Reshaping a nanobody against a SnoaL-like protein

The target, a SnoaL-like domain-containing protein from Pararhodobacter: MPDTPTPELPPLIGTFVGAMHRGDVAAMLACLAPDIHLTRIDDGQVTAEARGLSAVAALIGHEMQAPTRRGWELREIRSAGETTLVEIAVVEHPGPGIERRSRGAVSFRLRPDGLIQRLVEEV

The starting binder, a 117-residue nanobody: DVQLVESGGGVVQPGGSLRLSCVASGYSLSNFMVGWYRQAPGKEREKVAHIFFSGYTYYADSAKGRFTISRDESKNTVYLQMNSLRPEDTAAYYCRASDLLEQKIYWGQGTLVTVSS

The site lies mostly on the target's strands, where hydrophobic I41, L85, A105 and V120 mix with acidic E76, E87 and E122 and basic R78, R103 and R118. Target D43 and G44 sit in a loop. Numbering is sequential along each chain, with no antibody scheme.

All structures and binding outcomes here are computed, not measured. Each variant changes the template, meaning the best binder so far, and is compared with it.

1. Q: The variant combines S54K in CDR2 and R96Y in CDR3. S54 rests on target E76 and hydrogen-bonds to target E87, while R96 makes a salt bridge with target E122. Is predicted binding stronger or weaker? A: Weaker, so the template stays. Y96 hydrogen-bonds to E122 and touches target G44, but cannot pair charges. K54 only grazes the two glutamates, and the lost salt bridge and serine bonds may both matter.

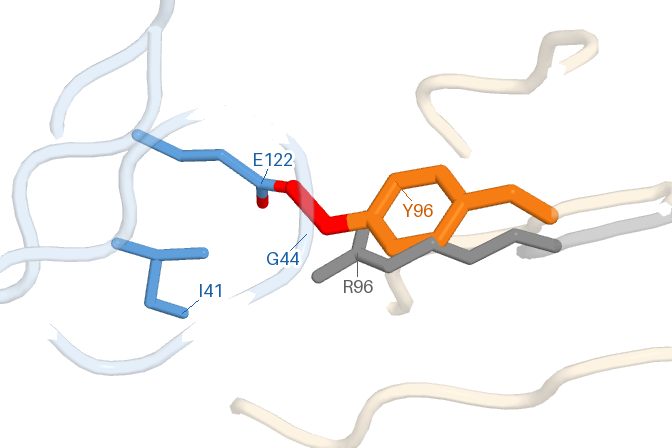
R96Y near target I41, G44 and E122, with the old side chain gray, the new one orange and target residues blue. Each close-up shows one of several predicted models, with close polar atoms joined by dashes; some don't hold up in repeat predictions, and the text doesn't count them.

2. Q: Here the changes are F53Y and Y56S in CDR2, with Q103A and I105L in CDR3. F53 lies against target R78, L85 and E87, and Y56 against target R103. Binder Q103 hydrogen-bonds to target S107 and R118, and I105 just reaches target I41. What happens to the computed favourability of binding? A: It goes up, and all four changes enter the template. Y53 keeps R78 and L85, S56 hydrogen-bonds to E87, and binder Y58 now meets R103. A103 gives up its side-chain bonds but touches target V120, and L105 settles on I41. The new polar bond and closer hydrophobic fit are plausible contributors.

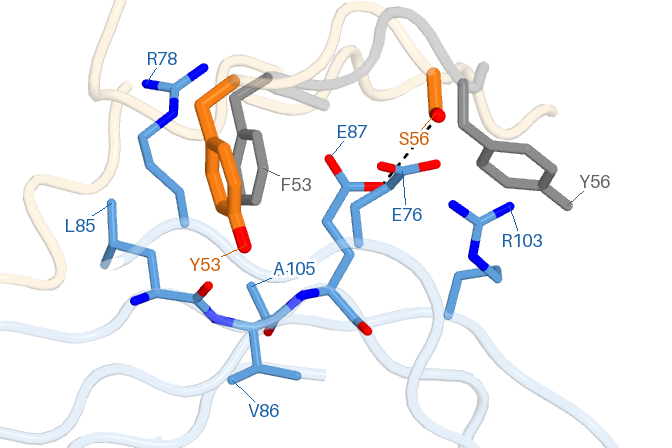
F53Y and Y56S, with target E76, R78, L85, E87 and R103 among the residues drawn.

3. Q: Next come F52H and S54R, both in CDR2. F52 covers target E87, R103, G104 and A105, and S54 bonds to E87. Might this variant be expected to bind more poorly? A: Yes, much more poorly, and the model cannot place it reliably. There are no contacts to explain the result, though a smaller, more polar ring and a bulky replacement for serine are both suspects.

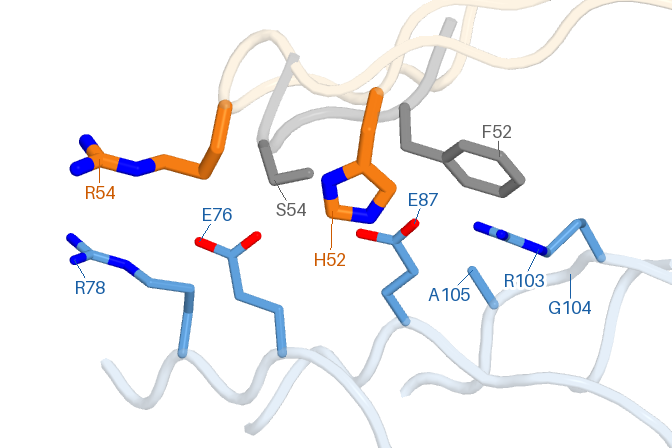
F52H and S54R beside target E76, E87, R103, G104 and A105.

4. Q: This variant pairs Y58R in CDR2 with L100P in CDR3. Y58 leans on target R103, while L100 touches target A105 and bonds through its backbone to target S107. Is predicted affinity enhanced? A: No, it is greatly diminished. P100 keeps the S107 bond and touches target L85, but binder S54 loses its backbone bond to target E87. R58 lies against target S102 and R103, where like charges may repel, and proline may also constrain the loop.

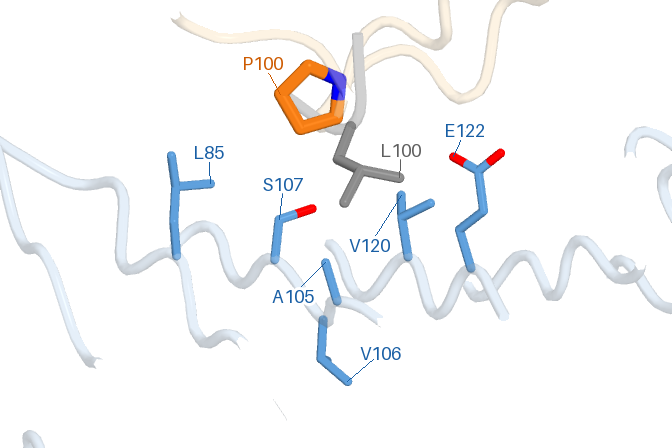
L100P with target L85, A105, S107 and V120.

5. Q: Y53N and S54D alter neighbours in CDR2. Y53 sits on target R78 and L85, and S54 on target E76 and E87. Should we expect worse binding than the template's? A: Yes, far worse, with no dependable bound structure. Aspartate would bring negative charge toward two glutamates, and asparagine offers L85 less surface than a ring, so either could be responsible.

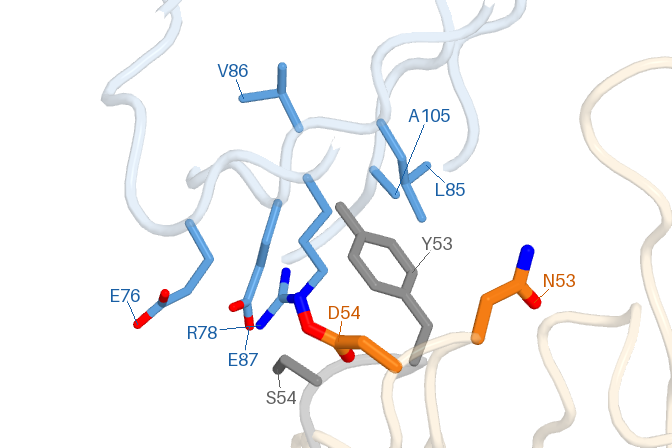
Y53N and S54D near target E76, R78, L85 and E87.

6. Q: Take N31Q in CDR1 with F52D. N31 has no stable contact in this template, whereas F52 spans target E87 and R103 to A105. Which word fits the modelled binding, stronger or weaker? A: Weaker. Q31 also finds no steady partner, and D52 keeps only E87, placing one negative charge beside another. Repulsion and the missing ring are the likely costs.

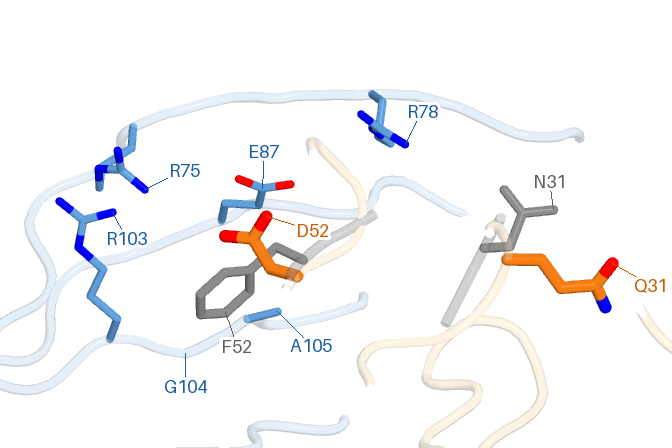
F52D and N31Q, with target R78, E87, R103, G104 and A105.

7. Q: Y53R and S98R add two arginines. Y53 contacts target R78 and L85, and S98 in CDR3 hydrogen-bonds to target E122. How does the predicted favourability of binding respond? A: It falls sharply. R98 forms a salt bridge with E122 and reaches target I41, but R53 has no lasting contact. Binder L100 leaves target A105, and L101 moves from target L85 toward R109 and R118. The salt bridge may come at the price of a displaced CDR3.

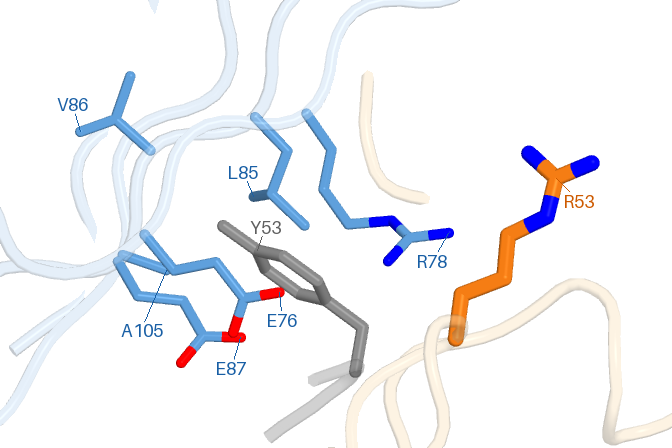
Y53R beside target E76, R78, L85 and E87.

8. Q: Now F52L joins S98Y. F52 lies across target E87 and R103 to A105, and S98 bonds to target E122. Is poorer binding expected? A: Yes, by a wide margin, and the predicted placement is too uncertain to read contacts from. Leucine may not substitute for a flat ring, or tyrosine may crowd the space serine occupies.

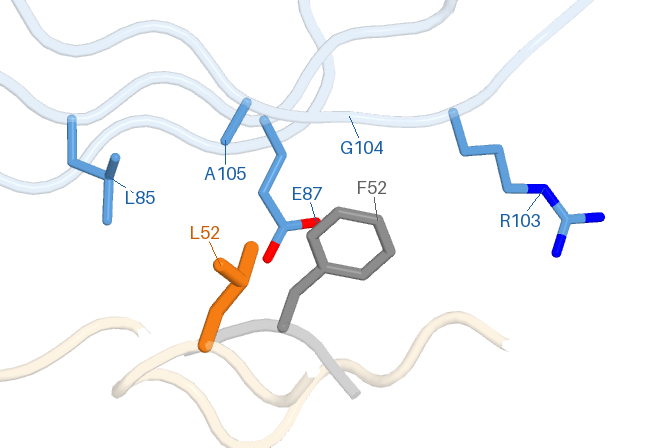
F52L with target L85, E87, R103, G104 and A105.

9. Q: This variant carries S30T, Y53K, Y58F and L100F. S30 in CDR1 has no regular partner, Y53 touches target R78 and L85, Y58 touches target R103, and L100 meets target A105 and S107. Does computed affinity rise? A: No, it drops steeply. F100 spreads over target L85, A105, S107, V120 and E122, F58 keeps R103, and T30 stays unengaged. However, K53 retains only the like-charged R78, and binder S54 loses its backbone bond to target E87. Broader packing in CDR3 apparently cannot offset the losses elsewhere.

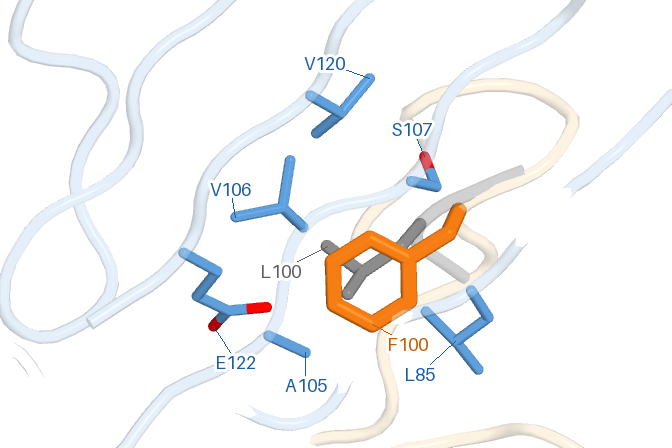
L100F among target L85, A105, S107, V120 and E122.

10. Q: The changes are Y53R, S54E, L100I and L105T. On the target, Y53 contacts R78 and L85, S54 contacts E76 and E87, L100 contacts A105 and S107, and binder L105 contacts I41. Should this variant be predicted to bind worse? A: Yes, much worse, and no trustworthy pose emerges. The cause is unresolved, although both CDR2 changes would put a charge near a like charge on the target.

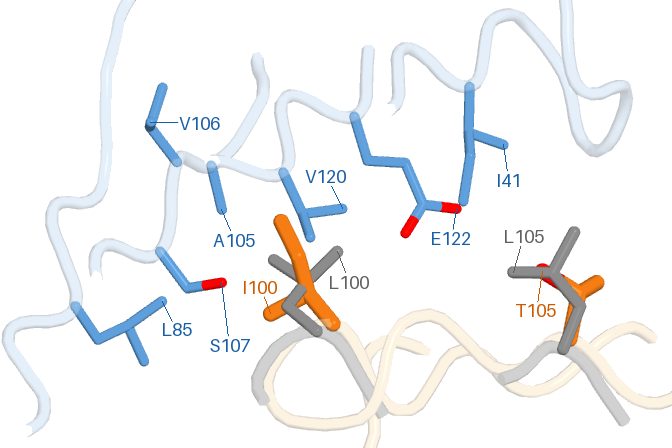
L100I and L105T near target I41, L85, A105, S107 and V120.

11. Q: Here S98R is paired with L105N. S98 bonds to target E122, and binder L105 rests on target I41. Stronger or weaker in the prediction? A: Far weaker. R98 again pairs with E122 and touches I41, while N105 hydrogen-bonds to the backbone of target G44. Binder L100 and L101 lose target A105 and L85 respectively, as in variant 7. That repetition suggests the long arginine shifts CDR3.

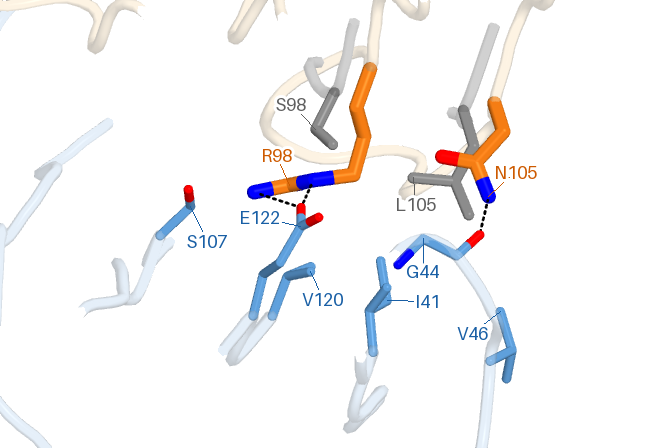
S98R and L105N with target I41, G44, V46 and E122.

12. Q: S54P and S98G replace the serines that hydrogen-bond to target E87 and E122 respectively. How is the modelled favourability of binding affected? A: It is about the same, and the template stays. P54 keeps only target E76 and G98 has no steady contact, but binder L29 now reaches target R78, A80 and T83. That may compensate. It also suggests that compact size matters more at 54 and 98 than the hydrogen bonds themselves.

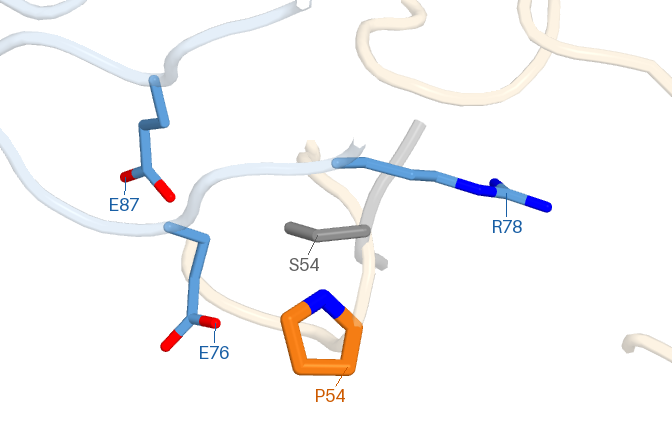
S54P beside target E76, R78 and E87.

13. Q: S54Y and S56K replace the two CDR2 serines bonded to target E87. Might we expect poorer binding? A: Yes, far poorer. Y54 still touches target E76 and hydrogen-bonds to E87, but the backbone bond is gone. K56 scarcely reaches E87, and binder F52 loses target R103. Larger side chains probably keep the loop from seating closely.

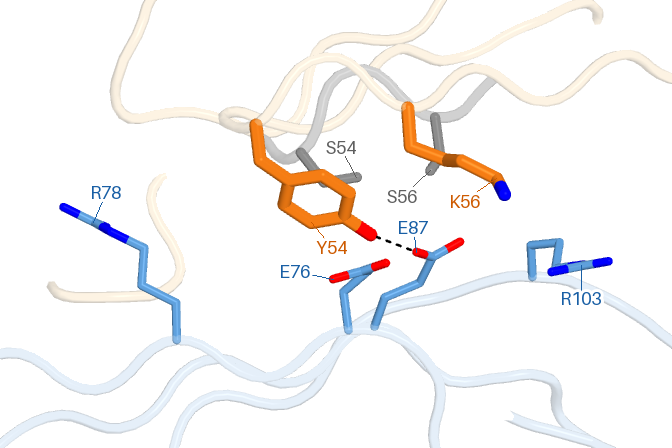
S54Y and S56K with target E76, R78, E87 and R103.

14. Q: R96K and L100W both sit in CDR3. R96 touches target G44 and forms the salt bridge to target E122, while L100 contacts target A105 and S107. Is predicted affinity enhanced? A: No, it is comparable, so neither change is kept. K96 preserves both of arginine's contacts, suggesting that either positive residue can serve. W100 moves to target A80, T83 and L85 while binder L101 loses L85, which looks like an even trade.

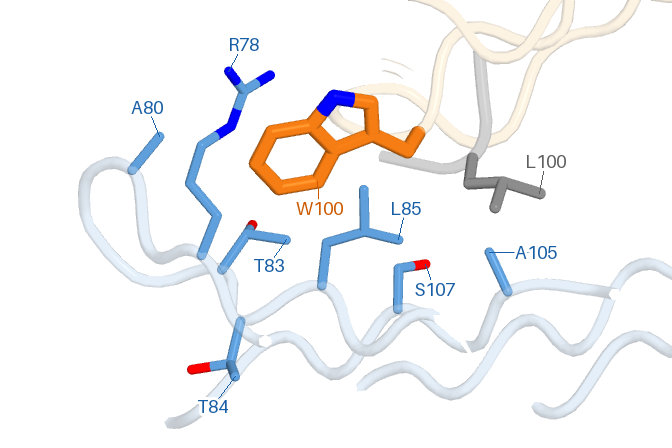
W100 of the L100W change near target A80, T83, L85, A105 and S107.

15. Q: This variant has F52Y and, in CDR3, L101R. F52 covers target E87 and R103 to A105, and L101 touches target T83 and L85. Should we expect it to bind worse than the template? A: No, it is predicted to bind better, and both changes are adopted. Y52 keeps most of the ring's contacts and adds a hydrogen bond to the backbone of target R103. R101 retains only T83, binder A103 gains target T39, and L100 loses its bond to target S107. The tyrosine's bond is an appealing explanation, but it is not tested alone.

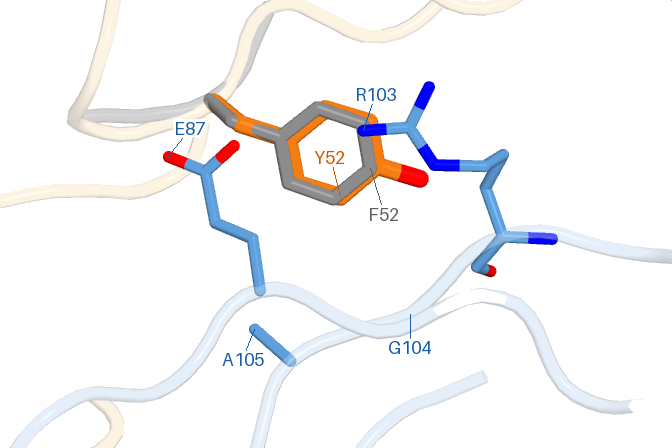
F52Y with target E87, R103, G104 and A105.

16. Q: M33I in CDR1 accompanies E102T in CDR3. M33 lies against target E122, and E102 only brushes target R109 and R118. Is computed binding stronger or weaker? A: Stronger, and both changes join the template. Neither new residue does more than graze the target, so their own contacts do not explain the gain. The effect may be indirect, since framework Y37 now touches target G44 and bonds to its backbone, and binder Y58 gains target S102.

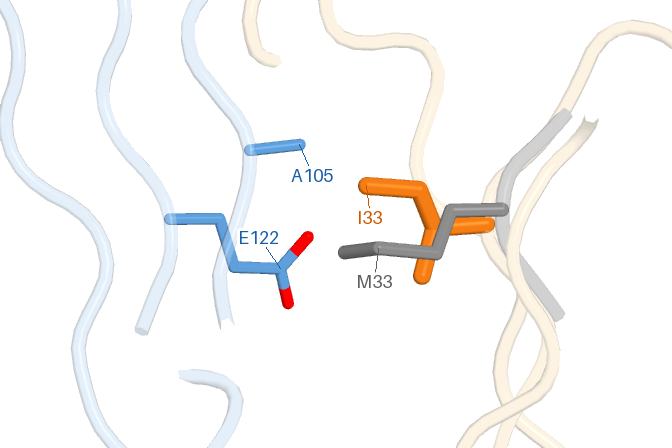
M33I beside target A105 and E122.

The best design overall is variant 16, which carries M33I, F52Y, F53Y, Y56S, L101R, E102T, Q103A and I105L. It is predicted to bind far better than the start, with a confidently modelled interface.

Its sequence: DVQLVESGGGVVQPGGSLRLSCVASGYSLSNFIVGWYRQAPGKEREKVAHIYYSGSTYYADSAKGRFTISRDESKNTVYLQMNSLRPEDTAAYYCRASDLRTAKLYWGQGTLVTVSS

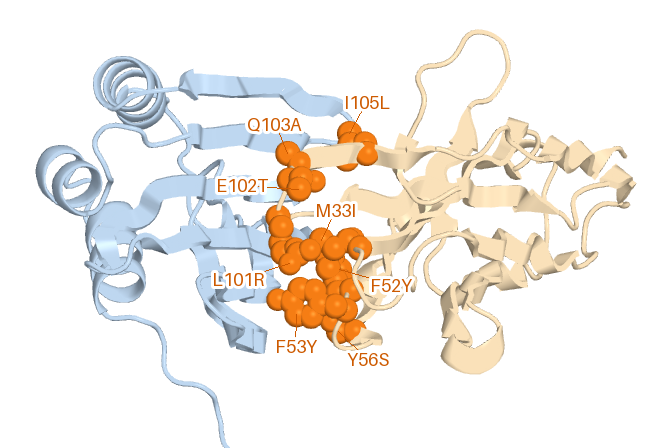
The final complex, with the target pale blue, the binder pale orange and side chains that differ from the start as orange spheres.

So what does this target want? Changes always come in groups here, so preferences at single positions are inferences. In CDR2, the predictions favor six-membered aromatic rings at 52 and 53, with Y52 over target E87 and R103 to A105, and Y53 on target L85. They favor compact residues at 54 and 56, where serines bond to target E87, and retain Y58 against target S102 and R103.

In CDR3, the predictions favor a positive residue at 96 for target E122 and a small one at 98. Hydrophobic side chains complete the fit, with binder L100 on target A105 to S107 and V120, binder A103 on target T39 and V120, and binder L105 on target I41 and Q45. Framework Y37 and W107 meet the target loop at G44.

The modelled results argue against losing the rings at 52 and 53, adding bulk at 54, 56 or 98, and putting acids near target E76 and E87 or bases near target R78 and R103. Even a new salt bridge can accompany much weaker predicted binding when the packing around it shifts.